# Reshaping an antibody against an HNH endonuclease

Our target was an HNH endonuclease: MKICTGCKESKPLNEFGNWKRSKDGKYPRCILCKRDYDKEYYKTNSNRAGYLKVAAKALTDRNQQWVWDYLLSHPCVDCGEPDPIVLEFDHVRGEKHNNISKMIRVNSLEMIQTEIAKCEVRCANCHRRVTYKRAGWFVGTATNIGM

Our starting binder was an antibody Fv: VH: DVQLQESGPSLVKPSQTLSLTCSVTGDSFRKIVVSWIRKFPGNRLEYMGYVQYTGIPSYNPSLKSRISITRDTSKNQYYLDLNSVTTEDTATYYCANGIFKYWGQGTLVTVSA VL: DIVLTQSPATLSVTPGNSVSLSCRASQSVTLFLHWYQQKSHESPRLLIKAASSRMSGIPSRFSGSGSGTDFTLSINSVETEDFGMYFCQQDVDTPFTFGGGTKLEIK

Computed backbone of the complex, before any changes:
Amino acid sequence: MKICTGCKESKPLNEFGNWKRSKDGKYPRCILCKRDYDKEYYKTNSNRAGYLKVAAKALTDRNQQWVWDYLLSHPCVDCGEPDPIVLEFDHVRGEKHNNISKMIRVNSLEMIQTEIAKCEVRCANCHRRVTYKRAGWFVGTATNIGM
Amino acid sequence: DVQLQESGPSLVKPSQTLSLTCSVTGDSFRKIVVSWIRKFPGNRLEYMGYVQYTGIPSYNPSLKSRISITRDTSKNQYYLDLNSVTTEDTATYYCANGIFKYWGQGTLVTVSA
Amino acid sequence: DIVLTQSPATLSVTPGNSVSLSCRASQSVTLFLHWYQQKSHESPRLLIKAASSRMSGIPSRFSGSGSGTDFTLSINSVETEDFGMYFCQQDVDTPFTFGGGTKLEIK
């Protein structure tokens, strides 16, 4: 016999589900009360899921607007290209934590700002050229640089 | 390599409009961002604003009612107009690129009767 | 507006000695704090970007450190060419703002 914490009735152990983390290996609510609890839980979590989607969109929109405004005032450091559509974040210092595009959806603005501080802003063309220079890929000069 | 140079009058009377030109030369970047900064007597620097390559400006809110920053891409020139000046607008005016790496030499503008 | 407070206002030093210049922000600027040098009758010169990244051509005796609200520009073994004004500047939030400056002068 076990007292259900839901309905407060004493019931045979076969009316309780198994739960290995409890002292007696049984769930503290009887099967019927567990089903009622699960119905309310799913109902509440459906409303919470809707709220969390709205909150996530608001975070993403705020982060995206700040990053866009940053790029508008920070043209390519090499060629001066000002169009944010073709600008990229080139990690040049410190330890890279994550891609900025991924962080916009899930991270605080302060974390995004800290990561951007590790970067220079470069247009796609200049970024590709700098990446090849760092890798040592120089057309027609690779043997001359290997000294 | 980009060179910037400010030009305009060195003396302006109170209540008039201060008008300056920033001429950009060197590498031919038609899509450059130019900012205006001024240095007051006593060494205080103030960011005034900039104009995007699209022509859309961004202004320091403290100046928003009096300032206009525009450009002429065919001449590679950028313009600062500051309306209704007072003696407190006396400063050295600089233009600079959008990351403040390249600066003009600066031009002193005195506002006095 | 983010206020940047530089101290000291004036710093007298004998060439060969080392100095540190302070910049404190009224709120976090993360790492978006930049250092400029301005000599008499010259335009500002960008020395250090993003708190600690020395610009190309800047001597190794210049270094920057800090994050958030407290930042330091260090000059090891000051040379006579280093005398002048030093400014910090933030670009984390608009309007961008500058500190009041530190004058580095010969003792």

The site combined a long target loop, His74 to Pro84, with helical surfaces around Trp66 and Gln113, plus Arg93 and Glu120. I'll mark antibody residues HC or LC, for heavy or light chain, numbering each chain sequentially; unmarked residues are the target's. Every structure and binding outcome here was computed, and none was checked by experiment. Each design was compared with the best so far, the reference.

## 1. LC L31Y and F96L

We began with paired swaps. LC Leu31 in CDR-L1 rested on Ala117, and LC Phe96 in CDR-L3 on Ser73. Modeling suggested that the binder lost affinity, so the start remained the reference. No reliable pose emerged, and neither swap could be blamed alone.

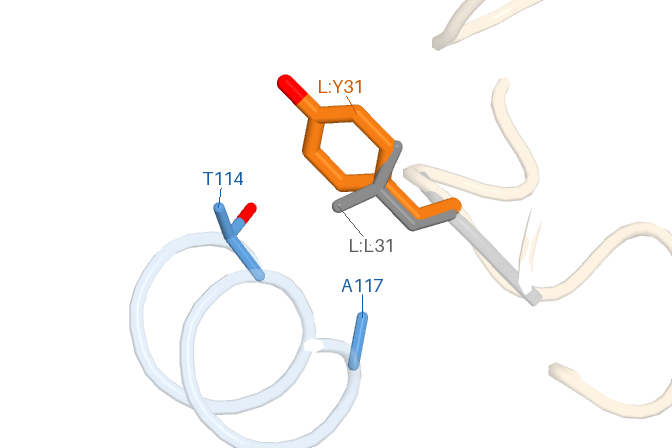
LC L31Y near Thr114 and Ala117, with the old side chain gray, the new one orange and target residues blue. Here and below, any dashes link polar atoms that lie close in one sampled model; some don't hold up in repeat predictions, and the text doesn't count them.

## 2. LC T30S and F32A

In CDR-L1, LC Thr30 touched Gln113, while LC Phe32 lay against Trp66, Tyr70, Gln113, Ile116 and Ala117. The complex bearing both swaps was predicted to be looser. Its arrangement was uncertain. Alanine may have left that largely hydrophobic patch uncovered, though serine could also have contributed.

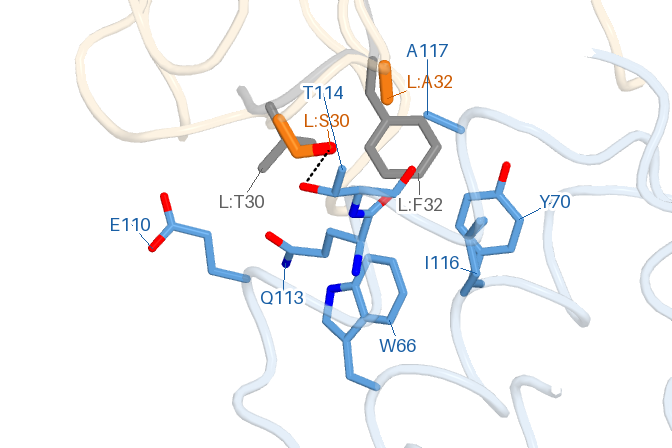
LC T30S and F32A, with target residues including Trp66, Tyr70 and Gln113.

## 3. HC G98R

HC Gly98, in CDR-H3, only grazed Ser73 and Pro75. Arginine probably left the modeled binder holding more tightly, and this became the reference. It leaned on Ser73 and hydrogen-bonded to it. That grip apparently outweighed losses elsewhere, including the bond from LC Asp91 to His74.

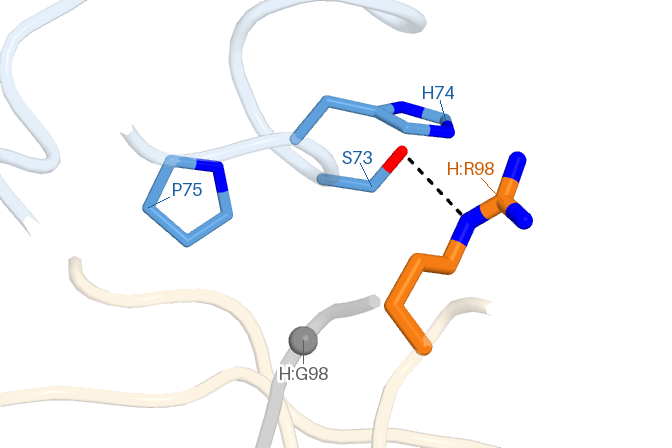
HC G98R beside Ser73, His74 and Pro75.

## 4. LC F32M

Next, methionine replaced LC Phe32 on the patch around Trp66 and Tyr70. Modeling suggested that affinity stayed about the same, and phenylalanine was kept. Methionine reached the same partners except Ala117, suggesting that an aromatic ring was dispensable.

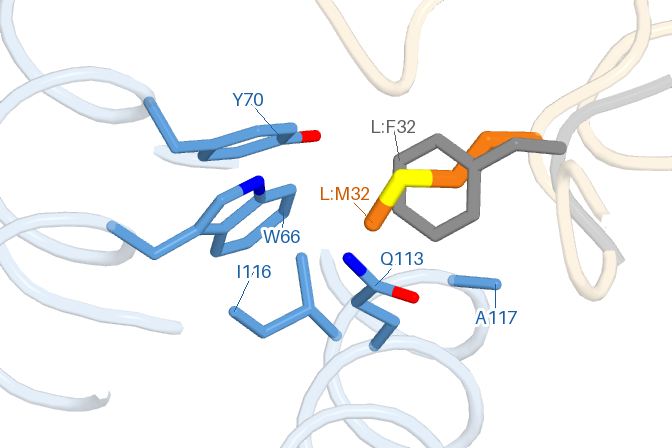
LC F32M among Trp66, Tyr70, Gln113, Ile116 and Ala117.

## 5. HC I99Q and LC D93N

By now HC Ile99 only brushed His74, and LC Asp93 hardly reached Trp66. The complex with these swaps was predicted to be tighter, and both were carried forward. Glutamine settled against His74, while asparagine stayed marginal. The closer contact offered a plausible reason, but I couldn't separate it from removing the aspartate's charge.

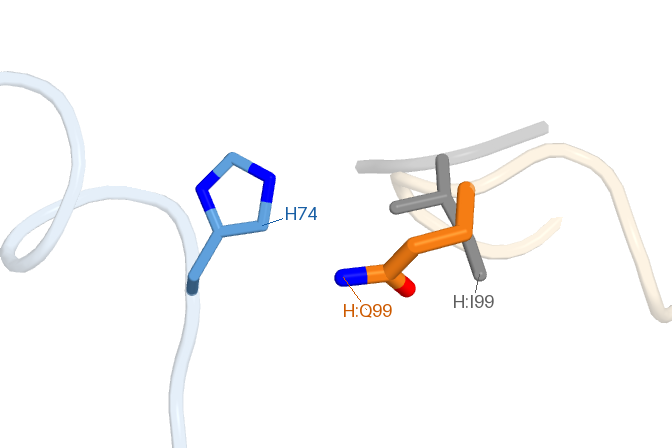
HC I99Q beside His74.

## 6. LC T30D

LC Thr30 now sat against Glu110 and Gln113. Aspartate was expected to leave the binder holding far less tightly, and was dropped. There was no trustworthy pose to inspect, but a carboxylate beside Glu110 would plausibly have been repelled.

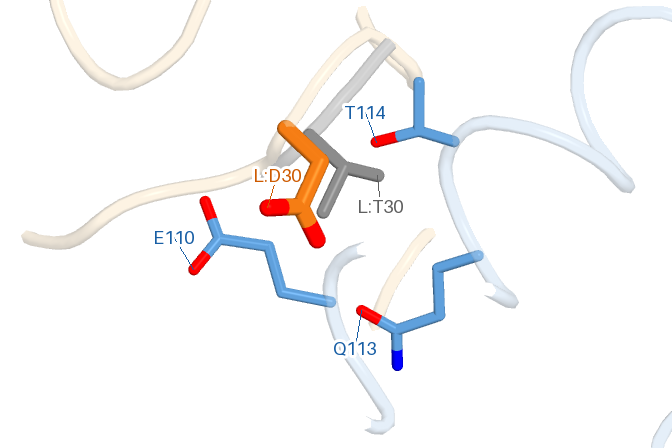
LC T30D laid onto the earlier design's pose, near Glu110, Gln113 and Thr114.

## 7. LC F32L

LC Phe32 still covered Trp66, Tyr70, Gln113, Ile116 and Ala117. Modeling suggested a large gain in affinity with leucine, giving us a new reference.

Leucine kept those partners except Ile116. Across the interface, HC Arg30 gained hydrogen bonds to the backbones of Val77 and Asp78, and the backbone of HC Lys31 bonded to that of Cys79. Perhaps a compact, branched side chain filled the patch while letting the heavy chain seat better than phenylalanine or methionine had allowed.

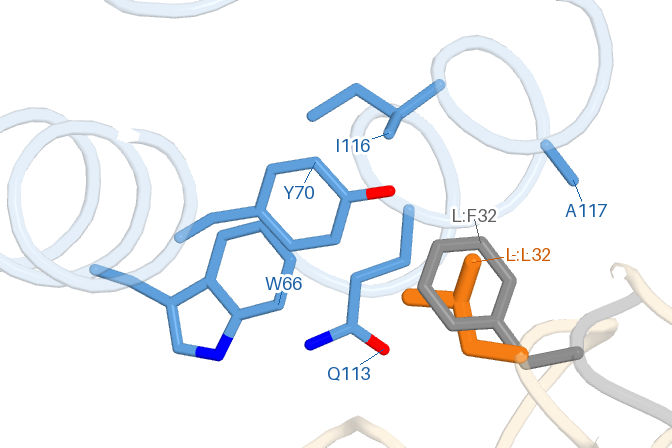
LC F32L among Trp66, Tyr70, Gln113, Ile116 and Ala117.

## 8. HC K31T

Besides its backbone bond to Cys79, HC Lys31 in CDR-H1 touched Gly80 and formed a salt bridge with Glu81. The complex bearing threonine was predicted to be far looser, so lysine stayed. Threonine merely skimmed Gly80, and HC Arg30 lost its bonds to the target backbone. The long, positive side chain had probably anchored this stretch.

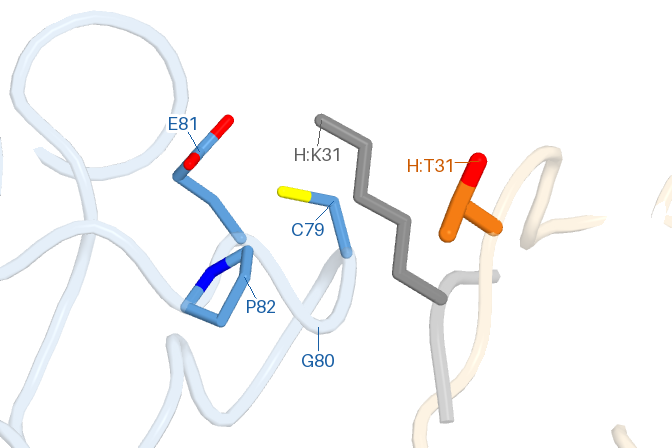
HC K31T beside Cys79, Gly80, Glu81 and Pro82.

## 9. HC Q99S and LC S53Q

HC Gln99 lay against His74 and hydrogen-bonded to the Pro75 backbone; LC Ser53, in CDR-L2, touched Arg93. Together, the swaps were expected to weaken binding greatly, and neither was kept. LC Gln53 added a hydrogen bond to Arg93, but HC Ser99 only grazed Ser73. Serine was plausibly too short to hold the loop, although the pairing left the blame uncertain.

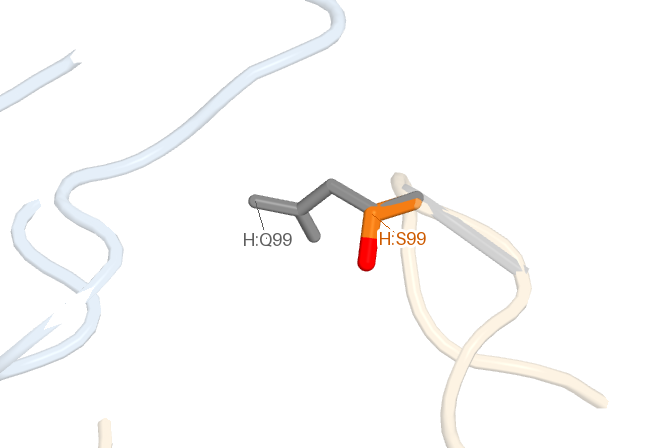
HC Q99S, with the old binder laid onto the new pose.

## 10. HC Q52I

In CDR-H2, HC Gln52 rested against Leu72. Modeling suggested that isoleucine cost a great deal of affinity, and the reference stood. Isoleucine scarcely reached Leu72, and neighboring HC Tyr53 lost contact with Pro84. Reach and shape seemingly mattered more than matching one hydrophobic residue with another.

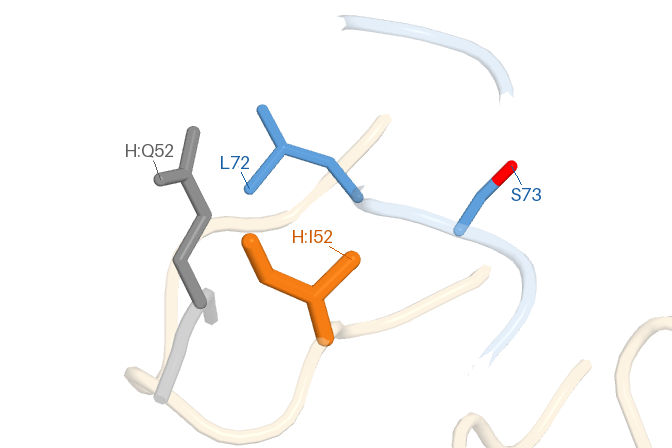
HC Q52I beside Leu72 and Ser73.

## 11. HC Y53G and LC L31Y

HC Tyr53 spread over Leu72, Pro82, Asp83 and Pro84, hydrogen-bonding to Asp83, while LC Leu31 touched Ala117. The complex bearing both swaps was predicted to be looser, and was set aside. Glycine hardly met Pro82, and the new tyrosine sat on Thr114 instead of Ala117. A more flexible CDR-H2, extra bulk in CDR-L1, or both could have been responsible.

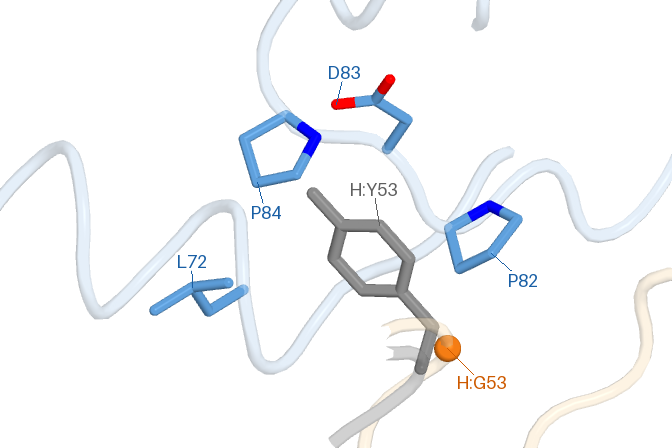
HC Y53G near Leu72, Pro82, Asp83 and Pro84.

## 12. LC T30L

In this reference, LC Thr30 touched Glu110 and hydrogen-bonded to Gln113. Leucine probably left the modeled binder holding far less tightly, so threonine stayed. Leucine touched Gln113 without the hydrogen bond, the pose shifted, and HC Lys31 lost its salt bridge. Taken with the aspartate result, this suggested a place for something small, polar and uncharged.

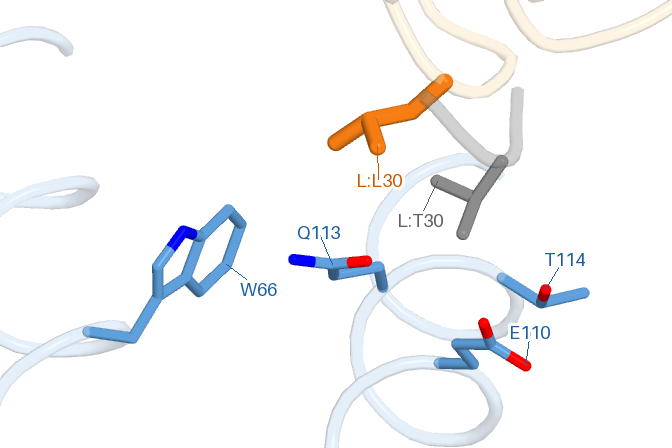
LC T30L near Trp66, Glu110, Gln113 and Thr114.

## 13. HC K31A

We came back to HC Lys31, the partner of Cys79, Gly80 and Glu81. Modeling suggested a large loss of affinity with alanine, which was not kept. Alanine made no lasting contact, and HC Arg30 lost its bond to Val77. As with threonine, missing charge and reach were the likely cause.

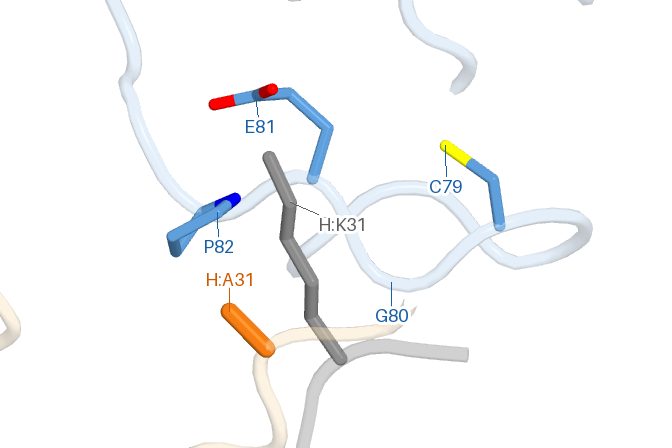
HC K31A beside Cys79, Gly80, Glu81 and Pro82.

## 14. LC D91N

LC Asp91, in CDR-L3, was again hydrogen-bonded to His74. The complex bearing asparagine was predicted to be far looser, leaving the reference unchanged. Yet the hydrogen bond survived, so the local contacts didn't explain it. The charge may have mattered, or losses elsewhere, including HC Gln99 against His74 and the bond from LC Thr30 to Gln113.

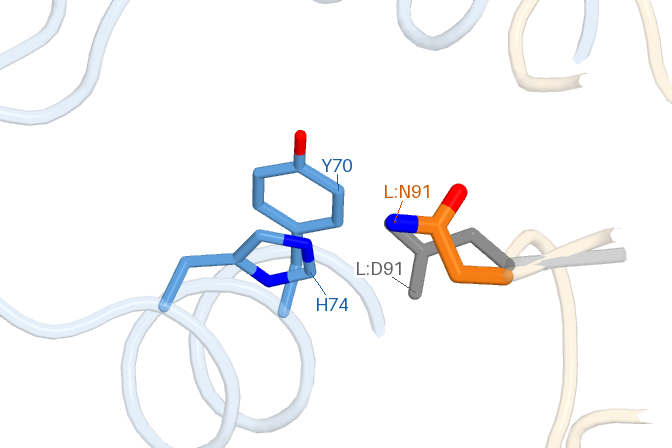
LC D91N near Tyr70 and His74.

## 15. HC Y53V

Here valine replaced HC Tyr53, which spanned Leu72 and Pro82 through Pro84. The swap was expected to leave binding about as tight, and tyrosine was retained. Valine touched only Pro82, suggesting that the ring and its hydrogen bond to Asp83 added little.

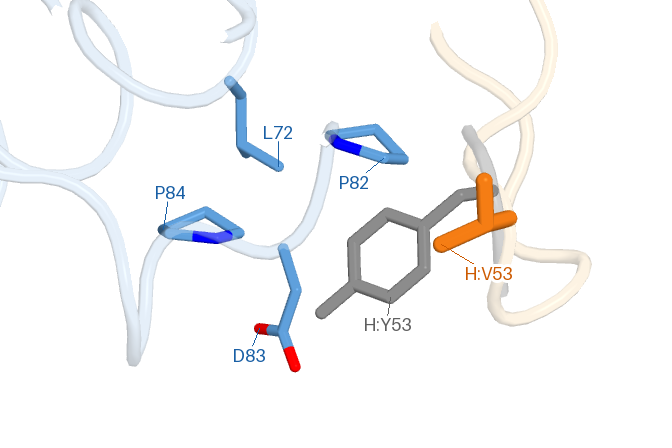
HC Y53V near Leu72, Pro82, Asp83 and Pro84.

## What the predictions favored

The best was design 7, carrying HC G98R and I99Q with LC F32L and D93N. It was predicted to bind far better than the start, through a confidently modeled interface.

Its sequence was: VH: DVQLQESGPSLVKPSQTLSLTCSVTGDSFRKIVVSWIRKFPGNRLEYMGYVQYTGIPSYNPSLKSRISITRDTSKNQYYLDLNSVTTEDTATYYCANRQFKYWGQGTLVTVSA VL: DIVLTQSPATLSVTPGNSVSLSCRASQSVTLLLHWYQQKSHESPRLLIKAASSRMSGIPSRFSGSGSGTDFTLSINSVETEDFGMYFCQQDVNTPFTFGGGTKLEIK

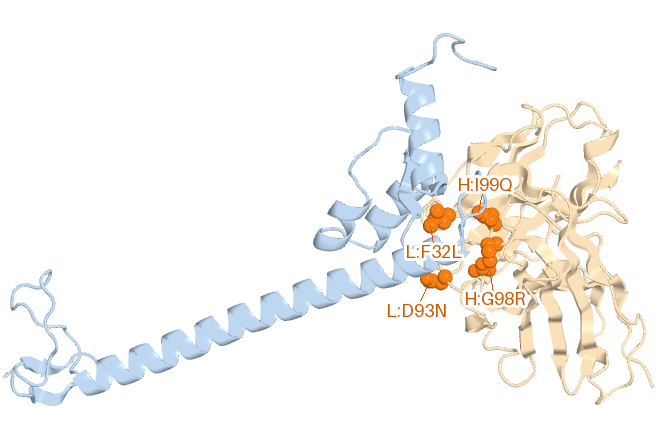
The whole final complex, with the target pale blue, the binder pale orange and side chains changed from the start as orange spheres.

So what did this target want? Along its loop, the predictions favored long, polar side chains: HC Lys31 paired with Glu81, HC Arg30 bonded to the backbone, HC Arg98 held Ser73, and HC Gln99, only ever changed in paired swaps, met His74. They also favored HC Gln52 against Leu72 and acidic LC Asp91 at His74. HC position 53 accepted either tyrosine or valine against Pro82.

On the helices, they favored compact, hydrophobic leucine at LC position 32 and small, polar threonine at LC position 30. They argued against shortening HC Lys31, putting isoleucine at HC position 52, neutralizing LC Asp91, or bringing negative charge or hydrophobic bulk to LC position 30.